The target is ferredoxin from Lactococcus lactis.

Target sequence: MIEIRLFNPYIDITYRTEDFPIERYYQFLDNFRKGNEEIISFRPTYEEIRGSDANSKMPEIITICPKHWAKISVTELEGSGDE

Starting binder sequence: SRERRAEIRDGKRTIRRLVDEAERTGDEDLALAAIALLLRLMAYADEEEEDPHTIEYTPEQERENAESLARDMSLEERLEMLRSALDRIPAN

Predicted complex (target, then binder):
Amino acid sequence: MIEIRLFNPYIDITYRTEDFPIERYYQFLDNFRKGNEEIISFRPTYEEIRGSDANSKMPEIITICPKHWAKISVTELEGSGDE
Amino acid sequence: SRERRAEIRDGKRTIRRLVDEAERTGDEDLALAAIALLLRLMAYADEEEEDPHTIEYTPEQERENAESLARDMSLEERLEMLRSALDRIPAN
């Protein structure tokens, strides 16, 4: 399982997902460094928006464009494995 | 650390000076440069020091990110975003 945190001046979001292995993220980073503008897509199992109440349903698929964010960080969490 | 907090404080002061100058002169490109510095400062001020898997932007990419965020914003909207975001960065 991985956790993805991203923020810009307007929003600070944390996602968790089980369908996006950390190795695929490593490939994304490598492509990003080469100037290949790719997007990150996954099916979230958790969504938290800092400072917001939970007034919307969690989306089935999340797509992240790197250009829109001040920071995007990814952490591998224990408990990954069993899906 | 004390030195990291001083750097955040210095960065906030630098950006605030750019905001004031952009307002005084009507310089939209200066406001855009301030936004690029704001994004860098926000990432730096985040208390989680270093994730080994954080996306690292080049200075050119930081400028592109600022342009993307500011694309449909007037000068006044850019200045308002800058001031609001600066107030939320913790470093007095």

All structures and binding outcomes described here are computed, not measured.

## Trial 1: M81A

Problem: The running best is at first the starting design. Its Met81, in helix 4, rests against target Pro9 and Tyr10. What happens if it shrinks to alanine?

Solution: M81A is predicted to weaken binding greatly and is dropped. No reliable binding arrangement emerges, probably because a methyl group cannot reach across to cover these target rings.

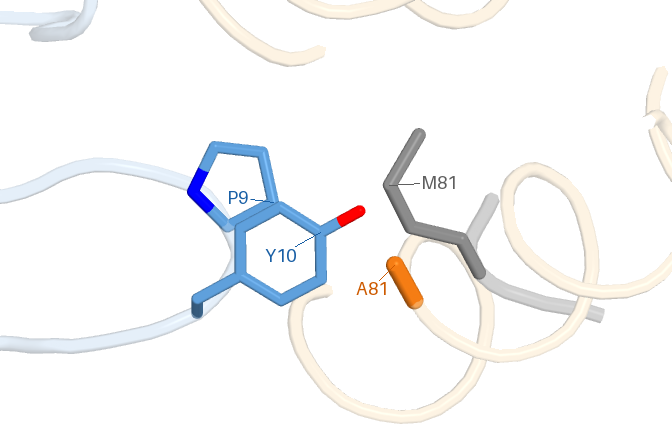
M81A near target Pro9 and Tyr10, with the old side chain gray, the new one orange and target residues blue. In every panel, a dashed line is a polar contact in that particular model; the discussion ignores those that don't recur across predictions.

## Trial 2: Y57L

Problem: Binder Tyr57, in a loop, touches target Phe32 and hydrogen-bonds to the backbone of target Pro66. How does leucine compare?

Solution: The calculation strongly disfavors it, and it is discarded. The binder's placement becomes uncertain. Leucine is hydrophobic but lacks both ring and hydroxyl, and either loss could matter.

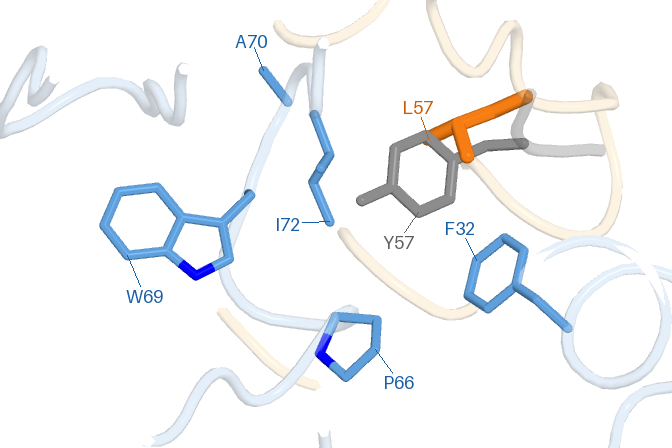
Y57L with target Phe32, Pro66, Trp69, Ala70 and Ile72.

## Trial 3: L39F

Problem: Binder Leu39, in helix 2, lies against target Pro9 and Ala70. What does the larger phenylalanine do here?

Solution: L39F is inferior by the score and is not kept. The ring retains those contacts and also reaches target Trp69. Touching more of the target does not guarantee a better fit, and the ring may be too bulky.

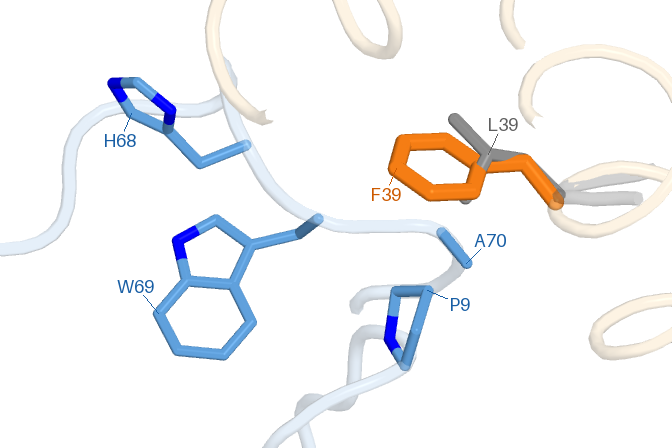
L39F with target Pro9, His68, Trp69 and Ala70.

## Trial 4: L38D

Problem: Binder Leu38, also in helix 2, contacts target Pro9. What follows from placing aspartate there?

Solution: This variant is predicted to bind far worse and is dropped. The model finds no dependable complex. A carboxylate is costly to strip of water, and a proline ring likely offers it nothing in return.

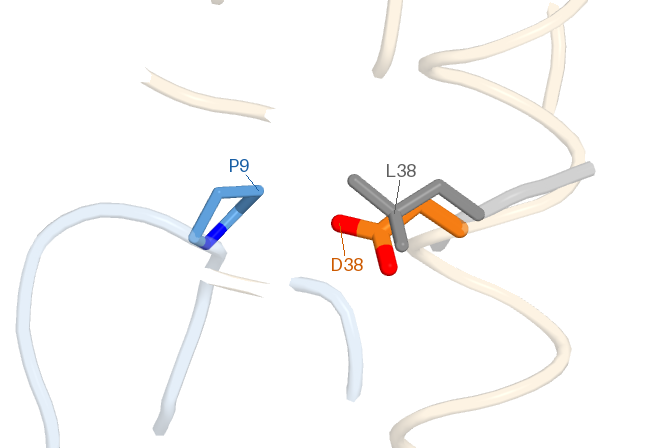
L38D beside target Pro9.

## Trial 5: S68K

Problem: Binder Ser68, in helix 3, hydrogen-bonds to target His68. How does a long, positive lysine fare?

Solution: The calculation disfavors S68K, so serine stays. The lysine touches target Lys67 and His68 but loses the hydrogen bond. That loss and repulsion from Lys67 plausibly outweigh the added contact.

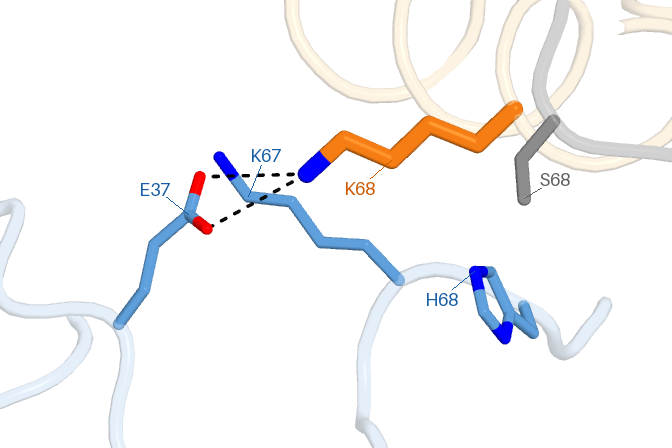
S68K with target Glu37, Lys67 and His68.

## Trial 6: Y57N

Problem: Binder Tyr57 meets target Phe32 and hydrogen-bonds to the target's Pro66 backbone. What about asparagine, which is small and polar?

Solution: Y57N is far inferior by the score and is discarded. Again the binder has no trustworthy placement. Since leucine fares similarly, the site seems to need tyrosine's reach or ring, beyond polarity or hydrophobicity alone.

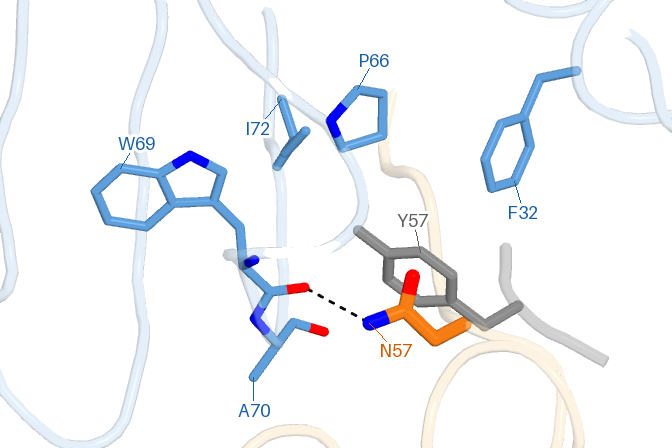
Y57N with target Phe32, Pro66, Trp69, Ala70 and Ile72.

## Trial 7: L39I

Problem: Binder Leu39 contacts target Pro9 and Ala70. What happens with its isomer, isoleucine?

Solution: Predicted binding weakens sharply, and leucine stays. No convincing complex forms in the model. Isoleucine branches next to the backbone, which may sit awkwardly in this helix. Together with L39F, this suggests that shape matters here.

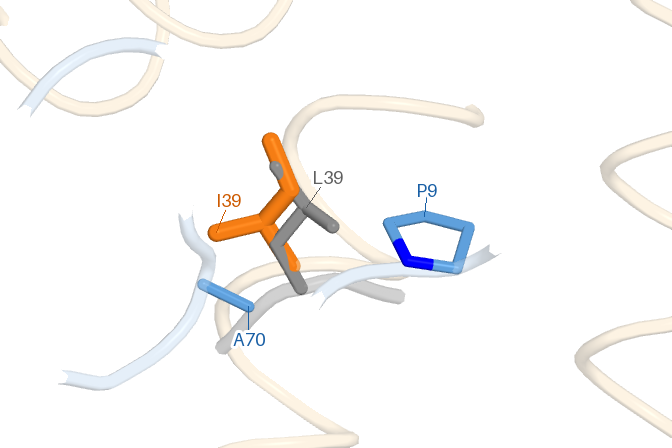
L39I with target Pro9 and Ala70.

## Trial 8: H53Y

Problem: Binder His53, in a loop, lies against target Tyr25 and Tyr26. It hydrogen-bonds to Tyr26 and, through its backbone, to Tyr25. How does tyrosine compare?

Solution: The score is essentially unchanged, and H53Y is not adopted. Tyrosine reproduces these interactions, so either ring appears to fit. Elsewhere, binder Tyr57 gains a hydrogen bond to the backbone of target Trp69.

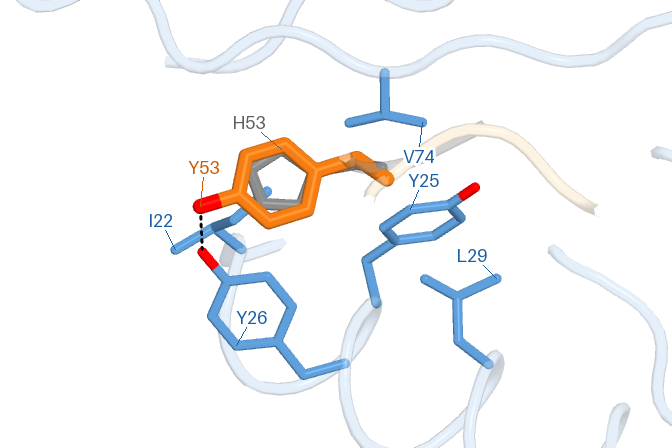
H53Y with target Ile22, Tyr25, Tyr26, Leu29 and Val74.

## Trial 9: M81W

Problem: Binder Met81 covers target Pro9 and Tyr10. What is the effect of a bulky tryptophan?

Solution: M81W is predicted to bind worse and is dropped. Tryptophan still touches both, but binder Asp46 loses its packing against target Lys71, and binder Leu69 parts from target Pro9. The rigid ring may displace the binder a little. With alanine also disfavored, a medium, flexible chain seems most suitable.

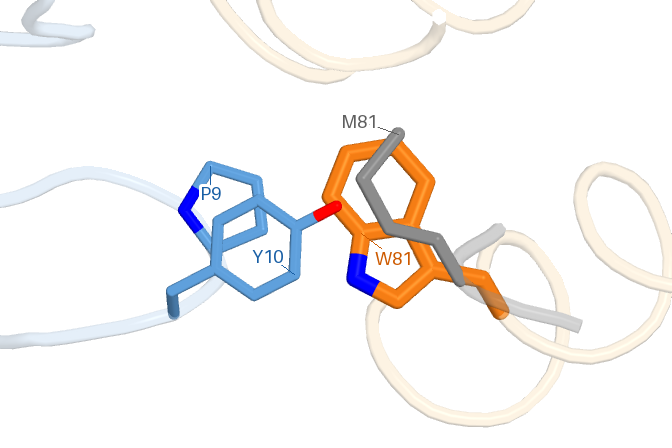
M81W with target Pro9 and Tyr10.

## Trial 10: D46A

Problem: Binder Asp46, in a loop, forms salt bridges with target Arg5 and Lys71 and rests against target Phe7 and Lys71. What if it becomes alanine?

Solution: The substitution is disfavored by the calculation and is not kept. Alanine touches Phe7 and makes a backbone hydrogen bond to Lys71, while binder Tyr57 bonds to the target's Trp69 backbone. These apparently cannot make up for the lost salt bridges.

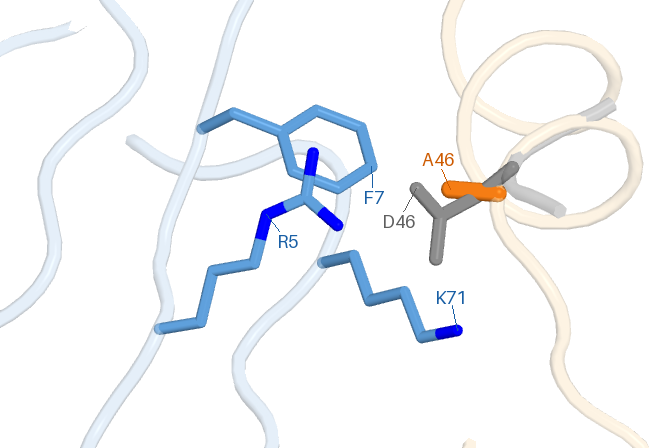
D46A with target Arg5, Phe7 and Lys71.

## Trial 11: Y57F

Problem: Binder Tyr57 touches target Phe32 and hydrogen-bonds to the backbone of target Pro66. What does removing only its hydroxyl do?

Solution: Y57F is predicted to weaken binding, though less than leucine or asparagine, and tyrosine stays. The Phe32 contact survives, but the hydrogen bond is gone. The series suggests that the ring anchors the loop and the hydroxyl adds to its hold.

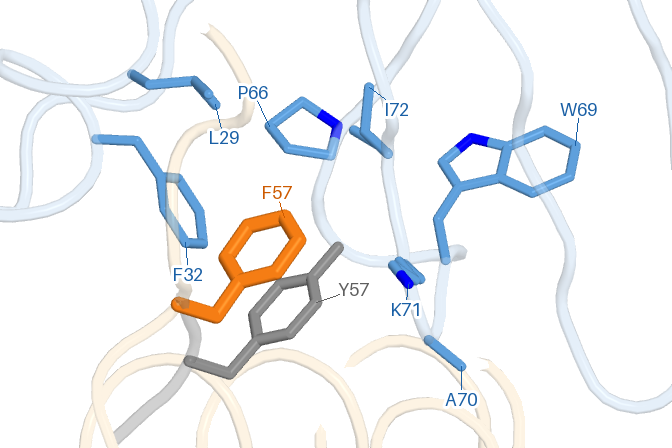
Y57F with target Leu29, Phe32, Pro66, Trp69, Ala70, Lys71 and Ile72.

## Trial 12: H53N

Problem: Binder His53 both touches and hydrogen-bonds to target Tyr25 and Tyr26. How does asparagine, with no ring, perform?

Solution: The calculation rates the two about equally, so histidine remains. Asparagine keeps the backbone bond to Tyr25 and trades the other contacts for a bond to the target's Val74 backbone. Binder Thr54 also bonds to target Ser73, and binder Tyr57 to the target's Trp69 backbone. New polar contacts may offset the lost packing.

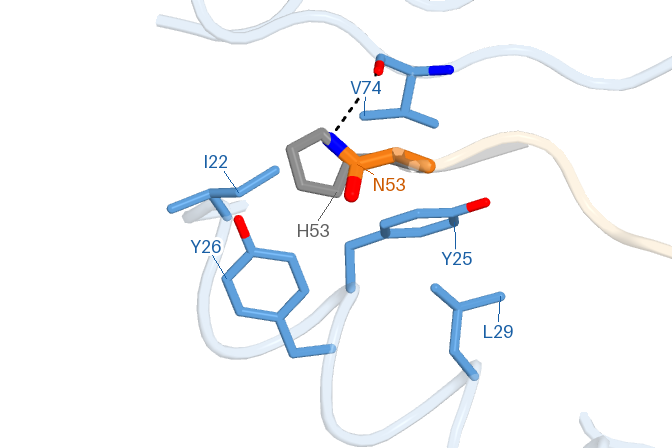
H53N with target Ile22, Tyr25, Tyr26, Leu29 and Val74.

## Trial 13: E56D

Problem: Binder Glu56, in a loop, only grazes target Phe32. What comes of shortening it to aspartate?

Solution: Predicted binding hardly changes, and E56D is not adopted. Aspartate keeps the charge and the marginal contact, which likely explains the tie. Binder Tyr57 again bonds to the target's Trp69 backbone, with no evident benefit.

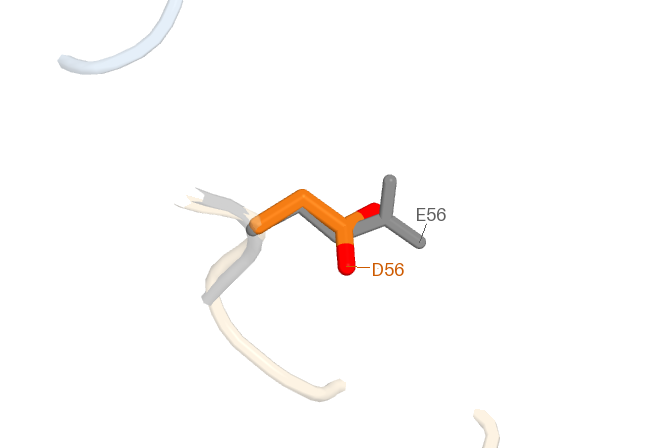
E56D, with no target residue close enough to be drawn.

## Trial 14: N65D

Problem: Binder Asn65, in helix 3, sits against target Lys67. What happens when it becomes a negatively charged aspartate?

Solution: N65D is strongly disfavored by the calculation and is dropped. The binder's position can no longer be predicted reliably, despite the opposite charge nearby. Perhaps the site needs asparagine's hydrogen-bond donor, which aspartate lacks.

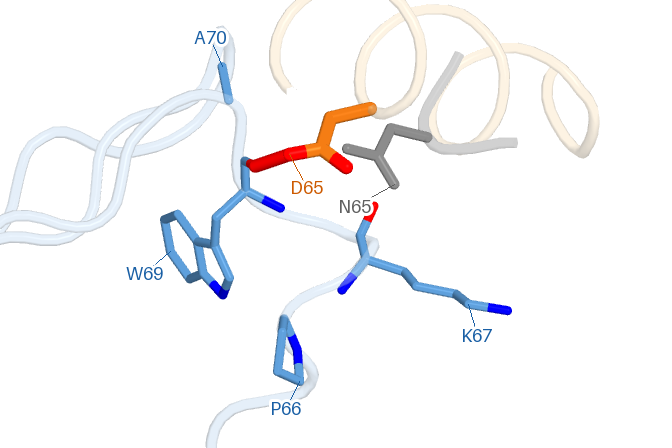
N65D with target Pro66, Lys67, Trp69 and Ala70.

## Trial 15: A43G

Problem: Binder Ala43, in helix 2, touches target Lys71. What is the effect of removing its methyl group?

Solution: The glycine variant is predicted to bind much worse and is discarded. The model settles on no clear arrangement. Glycine may both leave a gap and loosen the helix that carries binder Leu38, Leu39 and Met42.

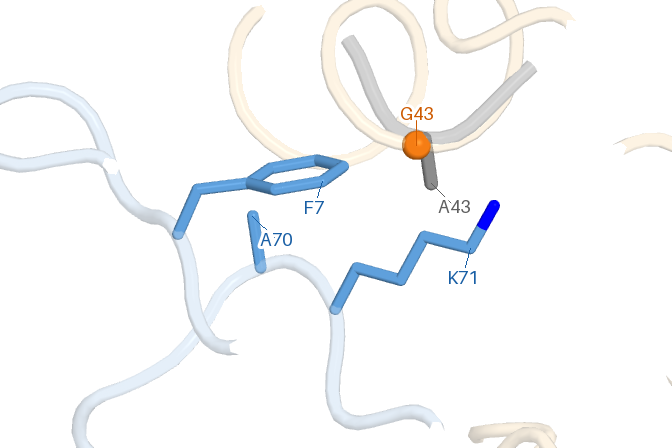
A43G with target Phe7, Ala70 and Lys71.

## Trial 16: M73K

Problem: Binder Met73, in a loop, makes only faint contact with target Tyr10. How does lysine fare?

Solution: M73K is superior by the score and becomes the running best. Lysine lies against Tyr10, and binder Ala85 gains contact with target Pro9. Lysine's hydrocarbon stem can cover an aromatic ring while its charged tip stays in water, which may suit this site.

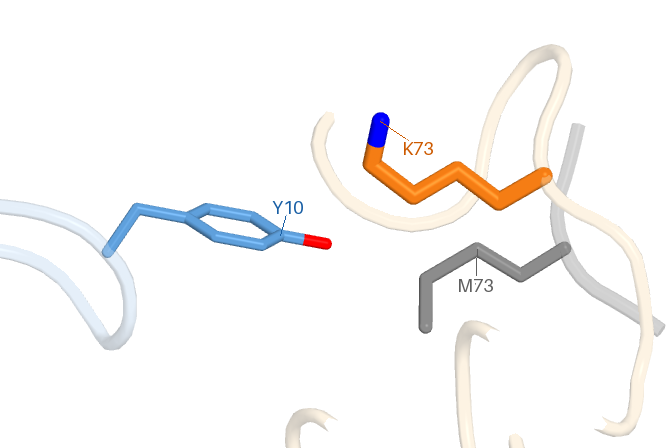
M73K beside target Tyr10.

## Trial 17: S84R

Problem: Binder Ser84, in helix 4, has no lasting contact with the target. What does arginine do there, in the running best carrying M73K?

Solution: The calculation disfavors S84R, and it is not kept. Arginine finds no steady partner either. Binder Asn65 loses a hydrogen bond to the target's Trp69 backbone while binder Tyr57 gains one. These contacts do not clearly explain the decline.

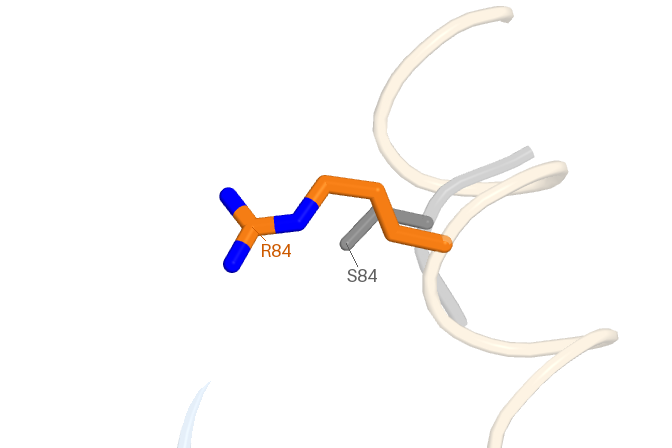
S84R, with no target residue close enough to be drawn.

## Trial 18: P52K

Problem: Binder Pro52, in a loop, makes no consistent target contact. What happens if lysine replaces it?

Solution: P52K is predicted to strengthen binding and joins M73K in the running best. The lysine sits near target Arg5, a like charge, so the benefit is probably indirect. Binder Glu48 gains a salt bridge with target Lys71, the backbone of binder Asp51 bonds to target Thr75, and binder Tyr57 bonds to the target's Trp69 backbone. Removing proline's constraint may let the loop settle against the target.

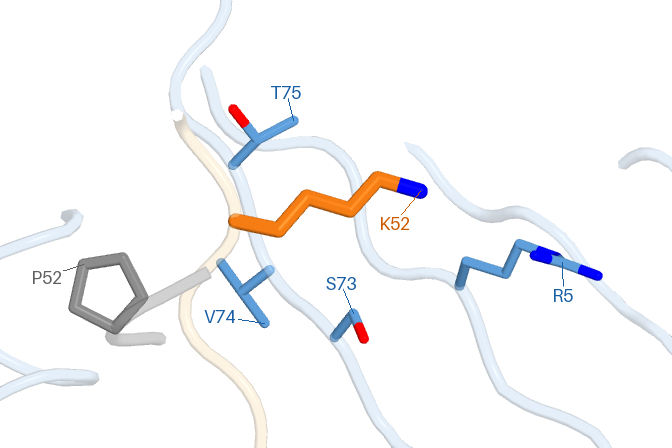
P52K, with the old binder laid onto the new pose, near target Arg5, Ser73, Val74 and Thr75.

## Trial 19: D46K

Problem: In the running best, binder Asp46 pairs with target Arg5 and Lys71, touches target Phe7 and Lys71, and bonds to Lys71 through its backbone. What does reversing its charge do?

Solution: D46K is far inferior by the score and is dropped. Lysine keeps the Phe7 contact and pairs with target Asp12, but lies near target Arg5 and Arg50. Binder Thr54 gains contact with target Ser73, while binder Glu48 and Asp51 lose their recent links and binder Lys52 no longer sits by Arg5. As with alanine, the original salt bridges are gone, and repulsion likely adds to the cost.

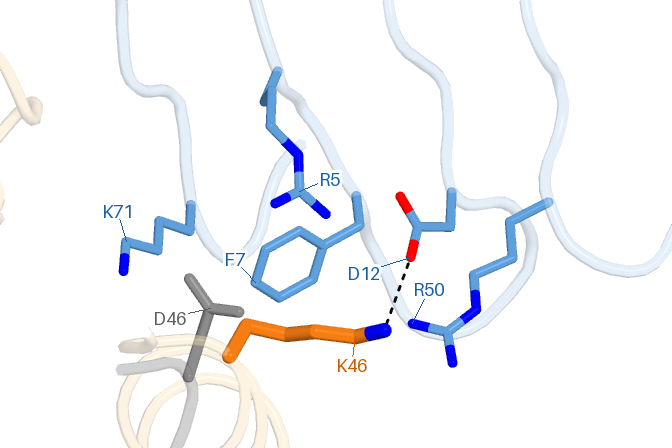
D46K with target Arg5, Phe7, Asp12, Arg50 and Lys71.

## What this target wants

The overall best design is P52K+M73K. It is predicted to bind far better than the start, and its interface is modelled with confidence.

Final binder sequence: SRERRAEIRDGKRTIRRLVDEAERTGDEDLALAAIALLLRLMAYADEEEEDKHTIEYTPEQERENAESLARDKSLEERLEMLRSALDRIPAN

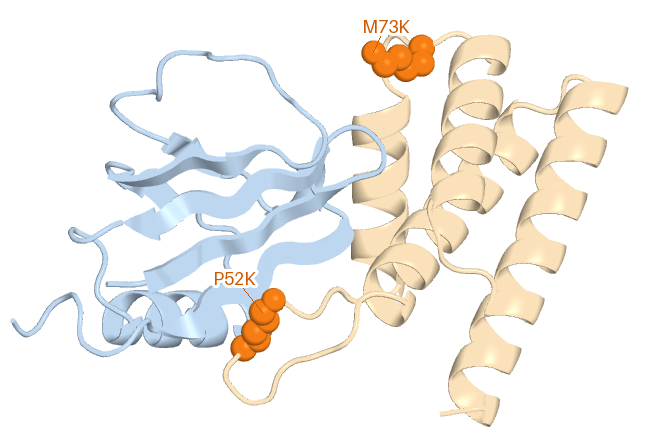
The whole final complex, with the target pale blue, the binder pale orange and the side chains that differ from the start as orange spheres.

The predictions favor well-fitted nonpolar cover around target Pro9 and Tyr10. Binder Leu38, Leu39 and Met81 supply it, alongside the untested Met42 and Leu69, and lysine is preferred to methionine at binder position 73. Near target Arg5 and Lys71, they favor a negative charge at binder position 46, with alanine retained at 43.

In the binder's loop, they favor Tyr57, with its ring against target Phe32 and its hydroxyl toward the target backbone, and lysine over proline at 52. Binder Ile55, also untested, touches target Phe28 and Phe32 and pairs backbones with target Ile72. Near target Lys67 and His68, the neutral, polar binder residues Asn65 and Ser68 are preferred. Binder positions 53 and 56 tolerate the alternatives tried.

On the binder, the predictions argue against a negative charge at 38 or 65, a positive charge at 46, 68 or 84, added bulk at 39 or 81, branching next to the backbone at 39, and smaller side chains at 43, 57 or 81.